# A helical minibinder against the But2 C-terminal domain

The surface covered by this binder was a stretch of beta strands bordered by loops, where valine, alanine and phenylalanine lay among polar side chains, many of them asparagine and glutamine. It belonged to the ubiquitin 3 binding protein But2 C-terminal domain-containing protein from leotiomyceta.

Target sequence: MKQLLELSVMLAMTGATVSAAAIPAQKITLTRTNRNCDGSLASTTELNEPFGFANLVKPASGKVVAAVVLQGATPGATYKVRLVQAPKPSPCYDNIPSDTFITDGSGNGNINFQEPVDPSATAVFVALNNLANPNDDYFTTNPKNFPLSPRA

The binder, 82 residues long, met this surface with two helices and a loop.

Starting design: SPETEAERETRENVEAVMEMARDFKEALLASRAKAEGLAKVTKLSEEEKAKLRAFFESILPQIFAGRPGEEEARRKLEELLQ

Predicted structure:
């Protein structure tokens, strides 16, 4: 009983130290990429063309906050947006129509959202999928551009 | 005098919101420049101001989460709309 309690305190201190550090806002390009739950590239139709960006930040409050701006995508489409704290167990994808926006006639849209930091995560990326065509109409940011534990 | 931890957190939160808002403003102007075939656009339309205002109304509670600095950020964001 006491050893388990002391071990929990040590783990909490380690986790709290890492999660307490703020990460300033980072502007990260959205590209036509699809990614596995560990953040590795799964597929792409065009690797380098920008389709907007995500601003990712970890304020001191222990959250990850995302401001996502999609540009030049499919007009009039409903995109589901996910913040993926990688690596994440599969499945990390669902078709529940939450955290969505509908693009305008130029294929532009935006959404903001947040999650508590996952203490086991090492990076964050954003994933967008057209709910009408999720396997072929997708975008992600590269998790290498938002590591969660730059000092650990 | 040295900045306290609370003061640093407030400054960092305000800076994060301002960076995000400036990036969104730039995206709105770039999109309209592209749509209109212009090299650049530098002034927001009334519709774009409404979008930028909706953007920061959404992001402010997410960044601040009841912590100090939201009023300062709102004042700076209103200046950005000009």
């Amino acid at each position: 009983m006491k050893q388990l309690l002391e071990l929990s305190v040590m783990l909490a201190m380690t986790g709290a130290t890492v999660s307490a550090a703020a990460i300033p806002a980072q502007k990260i390009t959205l590209t036509r990429t699809n990614r596995n739950c560990d953040g590795s590239l799964a597929s792409t139709t065009e690797l380098n063309e920008p389709f907007g960006f995500a601003n990712l930040v970890k304020p001191a409050s222990g959250k990850v906050v995302a401001a996502v701006v999609l540009q030049g995508a499919t007009p009039g489409a409903t995109y589901k947006v996910r913040l993926v704290q990688a690596p994440k167990p599969s499945p990390c994808y669902d078709n529940i129509p939450s955290d969505t926006f509908i693009t305008d006639g130029s294929g532009n849209g935006n959404i903001n959202f947040q999650e508590p930091v996952d203490p086991s995560a090492t990076a964050v990326f954003v994933a967008l999928n057209n709910l009408a065509n999720p396997n072929d109409d997708y975008f992600t940011t590269n998790p290498k551009n938002f590591p969660l534990s730059p000092r650990a | 005098s040295p900045e306290t931890e609370a003061e640093r957190e407030t400054r960092e939160n305000v800076e994060a919101v301002m960076e995000m808002a400036r990036d969104f403003k730039e995206a709105l102007l770039a999109s309209r420049a592209k749509a209109e075939g212009l090299a650049k656009v530098t002034k927001l339309s009334e519709e774009e101001k409404a979008k930028l205002r909706a953007f920061f109304e959404s992001i402010l509670p997410q960044i601040f989460a009841g912590r100090p600095g939201e009023e300062e950020a709102r004042r700076k964001l209103e200046e950005l709309l000009q």

All structures and changes in binding were computed, not measured. Each variant was made from the best design so far and compared with it, and edit positions always refer to the binder.

## The two helices across the strands

The first variant changed M to H at position 20 and Q to V at position 62, and was predicted to perform far worse against the target than the starting design. In helix 1, M20 had rested against target N55 and V57, while Q62 in helix 2 had met target N112 and Q114. The variant could not be placed reliably, so its contacts offered no explanation.

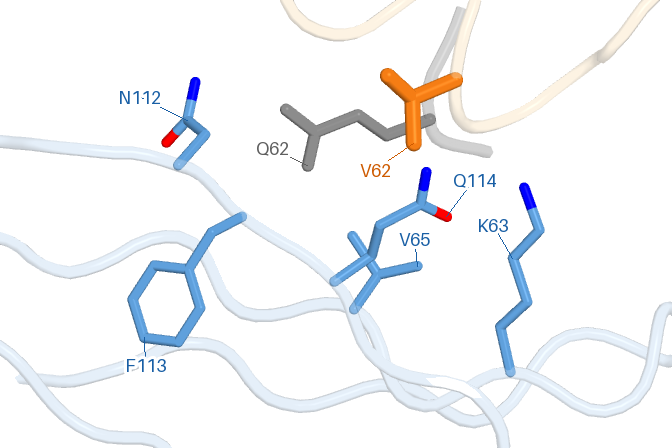
Q to V at position 62, overlaid on the earlier pose, with the old side chain gray, the new one orange and target V65, N112 and Q114 among the blue residues. Each close-up shows one of several predicted models, with close polar atoms joined by dashes; the text counts only contacts that most of the models share.

Changing D to Y at position 23 and I to G at position 59 appeared to leave predicted affinity far lower. Binder D23 had lain against target K27 and F53 and hydrogen-bonded to target N55, and binder I59 had touched target N112. No dependable complex emerged. Losing a negative charge beside lysine could have hurt, as could a flexible glycine in helix 2.

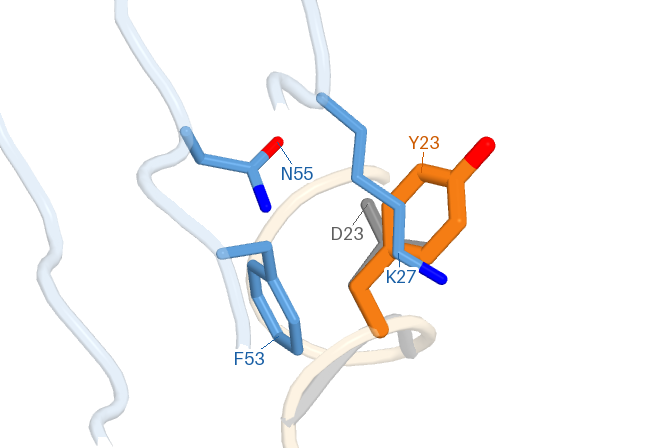
D to Y at position 23, overlaid on the earlier pose, with target K27, F53 and N55.

The computed consequence of F to V at position 24 and F to K at position 55 was preserved binding, and the starting design was retained. Binder F24 had covered target V69 and N110, whereas valine only grazed the surface. Binder K55 kept the old contacts with target A67 and N112 and added hydrogen bonds to target N110 and N112, perhaps offsetting the lost packing.

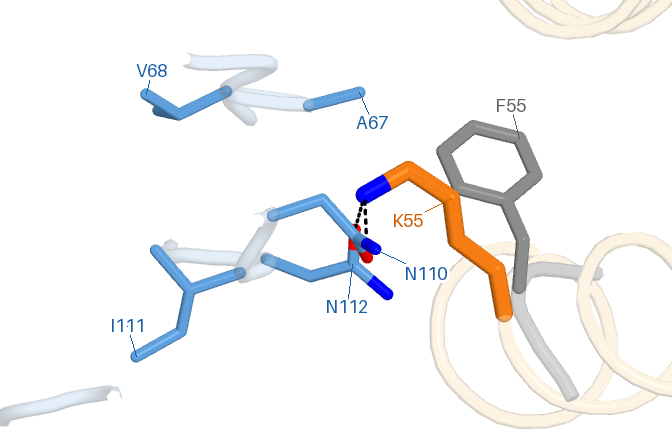
F to K at position 55, with target A67, N110 and N112.

A variant with F to I at position 55, I to E at position 63 and R to A at position 67 lost heavily on predicted affinity. Its placement was uncertain. Besides replacing F55, it put a charge where binder I63 had met the nonpolar target V65 and removed the loop arginine that had reached target S61. Any of these edits might have been responsible.

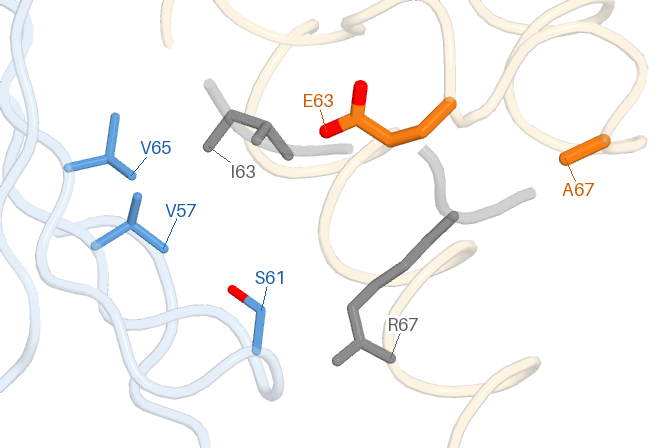
I to E at position 63 and R to A at position 67, overlaid on the earlier pose, with target V57, S61 and V65.

With Q to I at position 62 alone, the binder was predicted to bind far better. Glutamine had lain against target N112 and Q114; isoleucine kept the Q114 contact and engaged target V65. A hydrocarbon side chain probably suited that valine better than an amide did. The edit was carried forward.

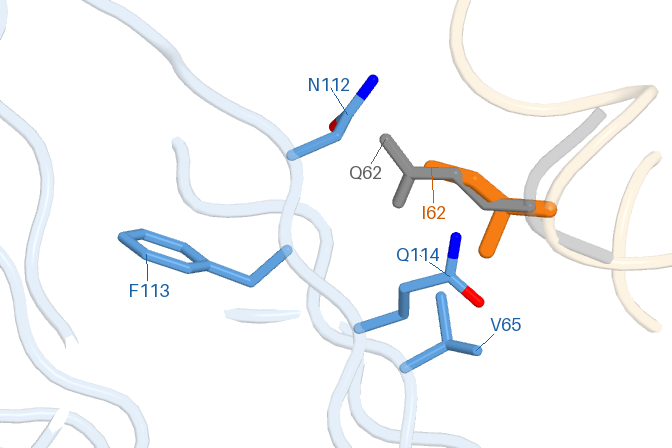
Q to I at position 62, with target V65, N112, F113 and Q114.

The next variant combined A to Y at position 27, S to Y at position 31 and R to Q at position 67, and performed far worse in the prediction. In helix 1, Y27 touched target F53, V69 and Q71 but lacked alanine's backbone hydrogen bond to Q71. Binder Y31 traded serine's hydrogen bonds to target Q71 and N108 for bonding to target S106, and binder Q67 made no lasting contact. The rings may have been too bulky for this close approach.

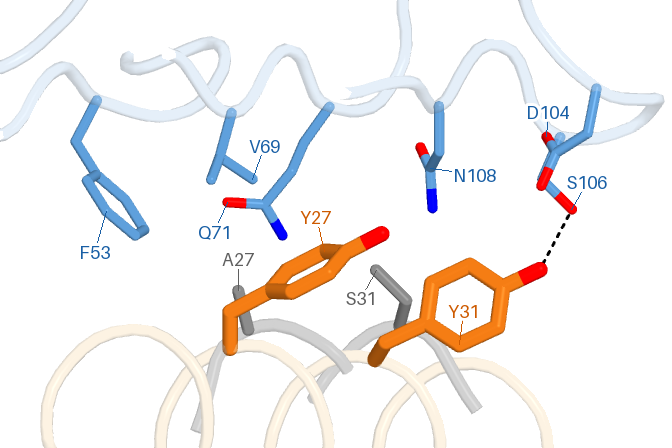
A to Y at position 27 and S to Y at position 31, with target F53, Q71, S106 and N108.

Together, I to L at position 59 and L to A at position 60 seemed to leave computed affinity higher, and both were kept. In helix 2, L59 met target N112 as isoleucine had, and neither residue at position 60 held on to the target. Contact with target A25 passed from binder E19 to binder M20, but these small shifts did not clearly explain the gain.

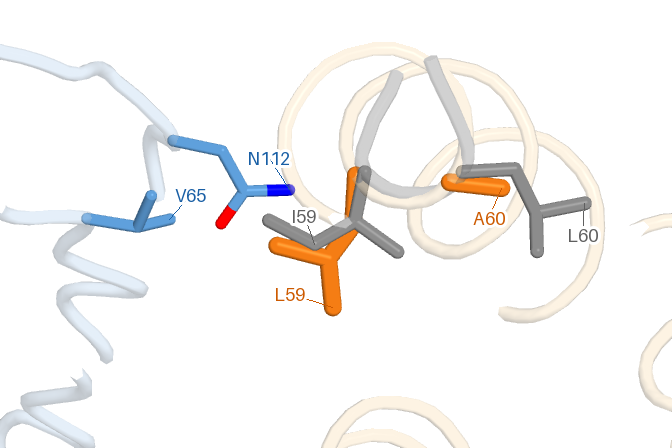
I to L at position 59 and L to A at position 60, with target V65 and N112.

## Helix 1 beside target K27, F53 and N55

For E to K at position 12, D to M at position 23 and A to G at position 65, the predicted consequence was greatly weakened binding. Positions 12 and 65 lost faint contacts with target A22 and S61, respectively. Methionine reached target K27 and N55 without aspartate's charge or hydrogen bond, and binder S31 lost its bond to target Q71.

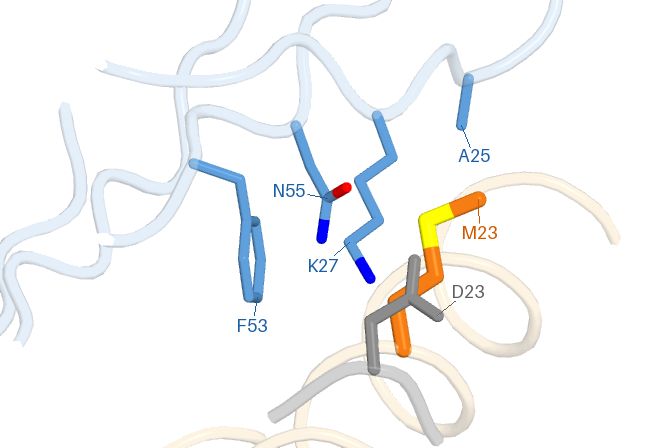
D to M at position 23, with target K27, F53 and N55.

Against the best design so far, E to I at position 9, A to Y at position 16 and D to L at position 23 lost badly on modelled affinity. Binder I9 loosened the contact with target A60, while binder Y16 settled against target V57 and P59. Leucine stayed beside target K27 and F53 but could not hydrogen-bond to N55, a plausible cost. Binder M20 also left target A25, and binder S31 lost its bond to target Q71.

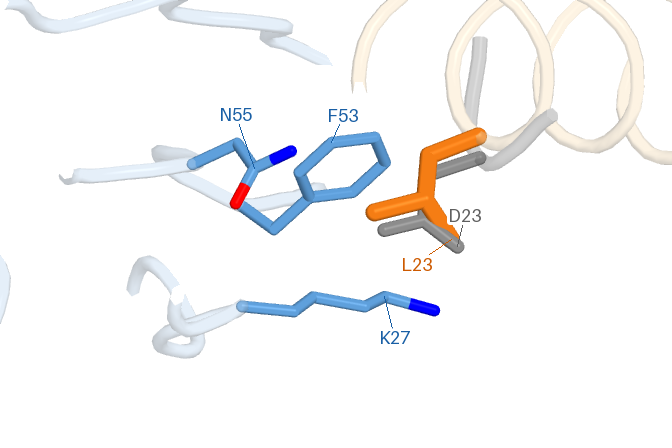
D to L at position 23, with target K27, F53 and N55.

The variant carrying N to R at position 13, D to I at position 23 and S to L at position 58 was expected to bind far worse. Binder N13 had only brushed target P59 and A60, but binder D23 and S58 had hydrogen-bonded to target N55 and N112, respectively. Nonpolar side chains could not supply those bonds, although without a trustworthy structure the cause remained open.

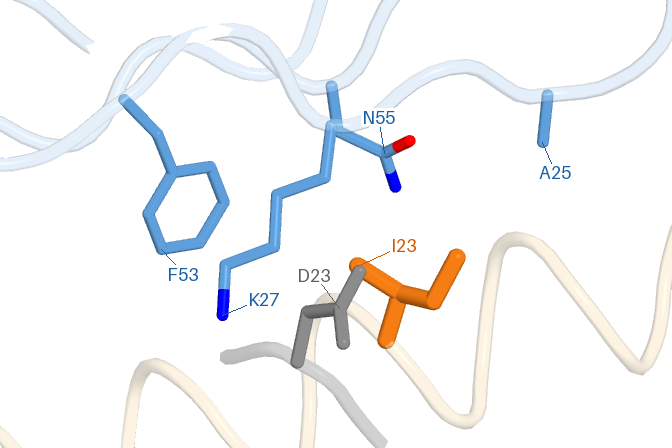
D to I at position 23, with target K27, F53 and N55.

A single edit, M to Y at position 20, performed far worse in the calculation than the best design so far. Tyrosine touched the same target residues as methionine, A25, N55, V57 and A67, yet binder I63 parted from target V65. The rigid ring may have disturbed the seating of helix 2 where flexible methionine had fitted.

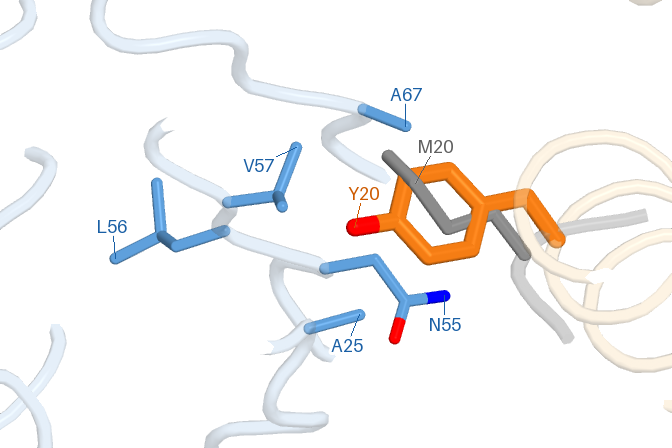
M to Y at position 20, with target A25, N55, V57 and A67.

## The strand bearing target V69 and Q71

Changing F to M at position 24, K to Q at position 51 and R to G at position 67 appeared to leave modelled affinity much lower. Methionine retained the contacts with target V69 and N110, but position 51 lost its slight touch on target D104, and position 67 let go of target S61. Elsewhere, binder M20 left target A67, while the gains included a backbone hydrogen bond between binder I62 and target K63. These mixed changes singled out no cause.

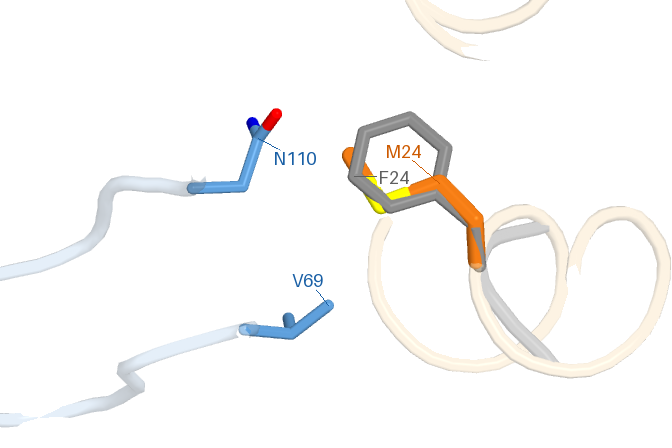
F to M at position 24, with target V69 and N110.

The predicted result of D to G at position 23, A to L at position 27 and R to K at position 67 was sharply weakened binding. The complex was too uncertain to show new contacts. Glycine removed the acid beside target K27, and leucine may have crowded target F53 and Q71, but neither effect could be separated from the loop edit.

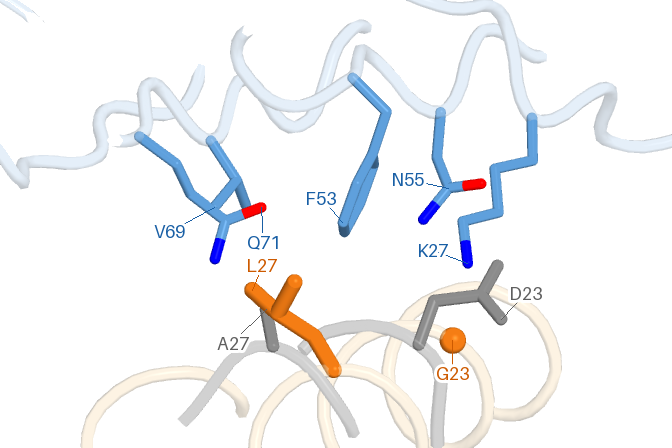
A to L at position 27 and D to G at position 23, with target K27, F53, N55 and Q71.

The pairing of A to E at position 27 and S to N at position 58 lost by a wide margin on computed affinity. Binder N58 preserved serine's hydrogen bond to target N112. Glutamate lay against target F53 and Q71, but the backbone bond to Q71 disappeared, as it had with tyrosine. This suggested limited room at position 27, though it was never edited alone.

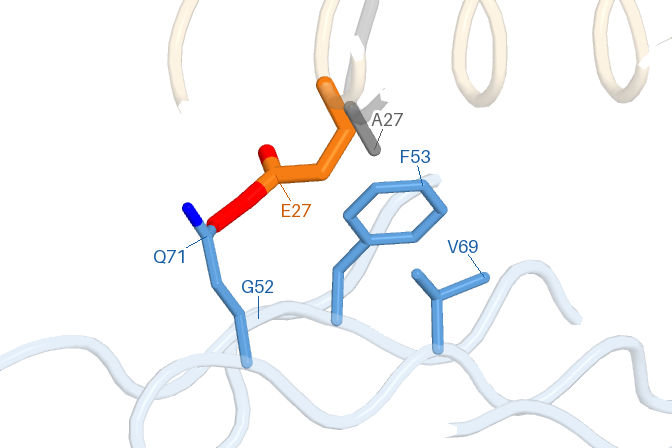
A to E at position 27, with target F53, V69 and Q71.

## The target loops and their neighbouring strands

With E to W at position 9, A to W at position 16 and I to L at position 62, the binder was predicted to bind better. Binder W9 kept the contact with target A60. Where alanine had skimmed target A25 and V57, binder W16 spread over target A22, P24, A25, V57 and P59, a nonpolar patch suited to a broad ring. Binder L62 added target N112 to the V65, F113 and Q114 that isoleucine had touched by then, while binder M20 left target A67. All three edits were carried forward, their separate shares unknown.

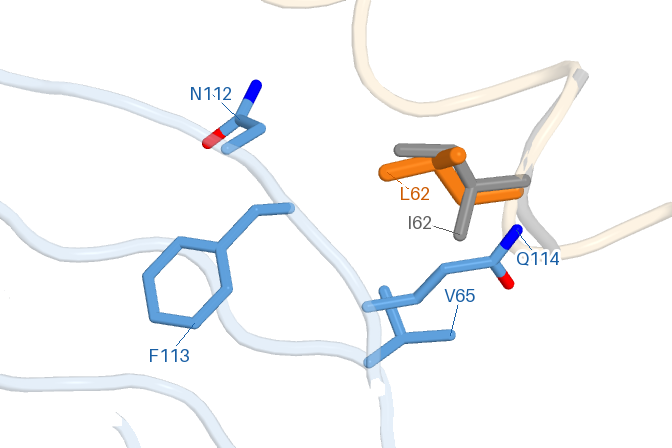
I to L at position 62, with target V65, N112, F113 and Q114.

The variant with D to E at position 23 was predicted to perform on par with the best design so far. Glutamate kept the negative charge, the contacts with target K27 and F53, and the hydrogen bond to target N55, so its extra length seemed tolerable. Aspartate was retained.

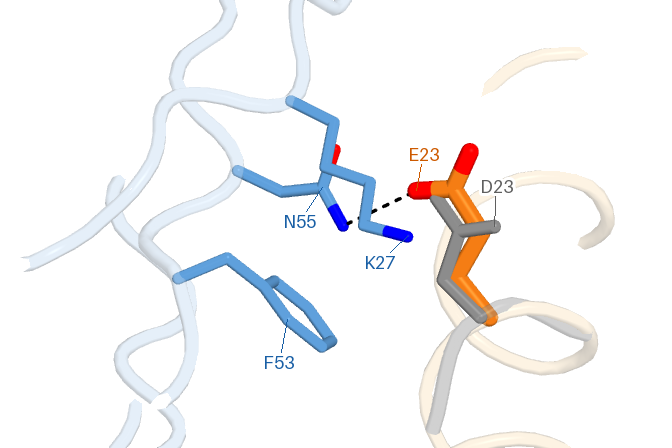
D to E at position 23, with target K27, F53 and N55.

Changing D to R at position 23 seemed to leave predicted affinity far lower. Arginine also touched target K27 and F53 and hydrogen-bonded to N55, although binder M20 lost target A25. With local contacts so similar, charge was the likely difference: an acid could attract the target lysine, whereas arginine would repel it.

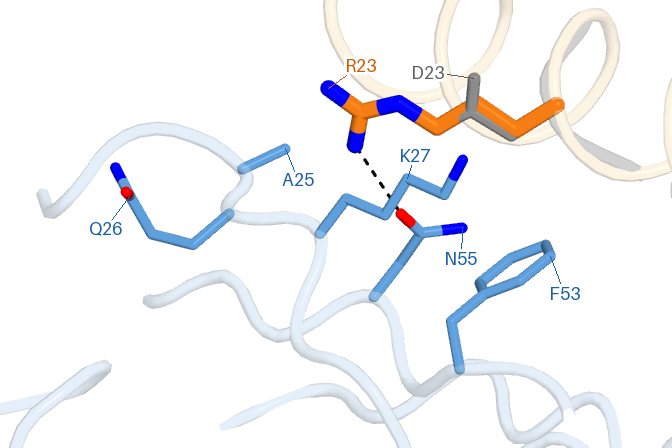
D to R at position 23, with target A25, K27, F53 and N55.

The computed consequence of W to A at position 16 and K to V at position 51 was weakened binding. Alanine reduced the broad tryptophan contact to a light touch on target A25 and V57, although binder M20 regained target A67. Valine gave up only a marginal contact with target D104, making the missing ring the likelier, but unproven, cause.

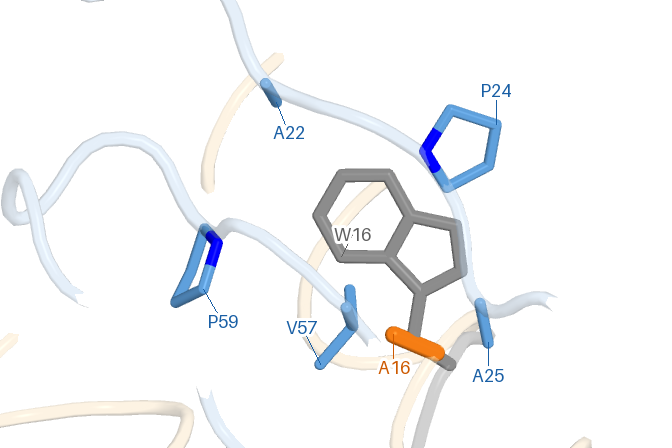
W to A at position 16, with target A22, P24, A25, V57 and P59.

## The whole interface

The best design overall carried E to W at position 9, A to W at position 16, I to L at position 59, L to A at position 60 and Q to L at position 62. It was predicted to bind far better than the start, with a confidently modelled interface.

Final design: SPETEAERWTRENVEWVMEMARDFKEALLASRAKAEGLAKVTKLSEEEKAKLRAFFESLAPLIFAGRPGEEEARRKLEELLQ

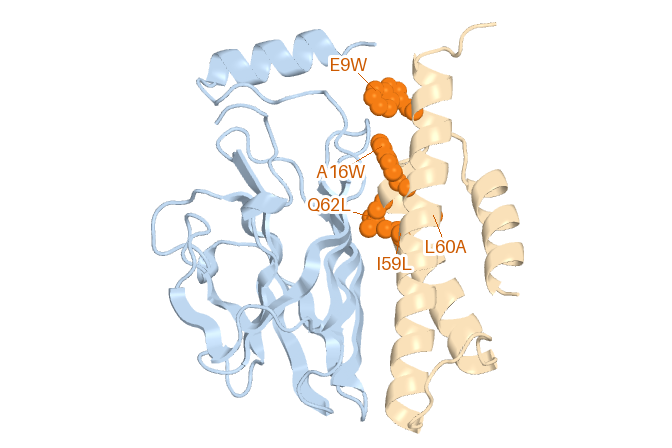
The final complex, with the target pale blue, the binder pale orange and side chains that differ from the start as orange spheres.

Along helix 1, the predictions favored designs with tryptophan at position 16 over the target's nonpolar loop patch, flexible methionine at 20, and an acid at 23 beside target K27 and N55. They also favored keeping the small binder residues A27 and S31, which hydrogen-bonded to target Q71. Along helix 2, they favored leucine or isoleucine at 62 against target V65, accompanied by binder I63, with binder F55, S58 and L59 gathered around target N112. The binder's phenylalanines at 24 and 55 could be exchanged together for valine and lysine at little predicted cost.

The clearest things to avoid, each predicted from a single edit, were tyrosine at position 20, arginine at 23 and glutamine at 62. Less certainly, because the edits came in groups, the predictions also disfavored uncharged residues at 23, larger side chains at 27 and 31, and replacement of binder S58, I63 or R67.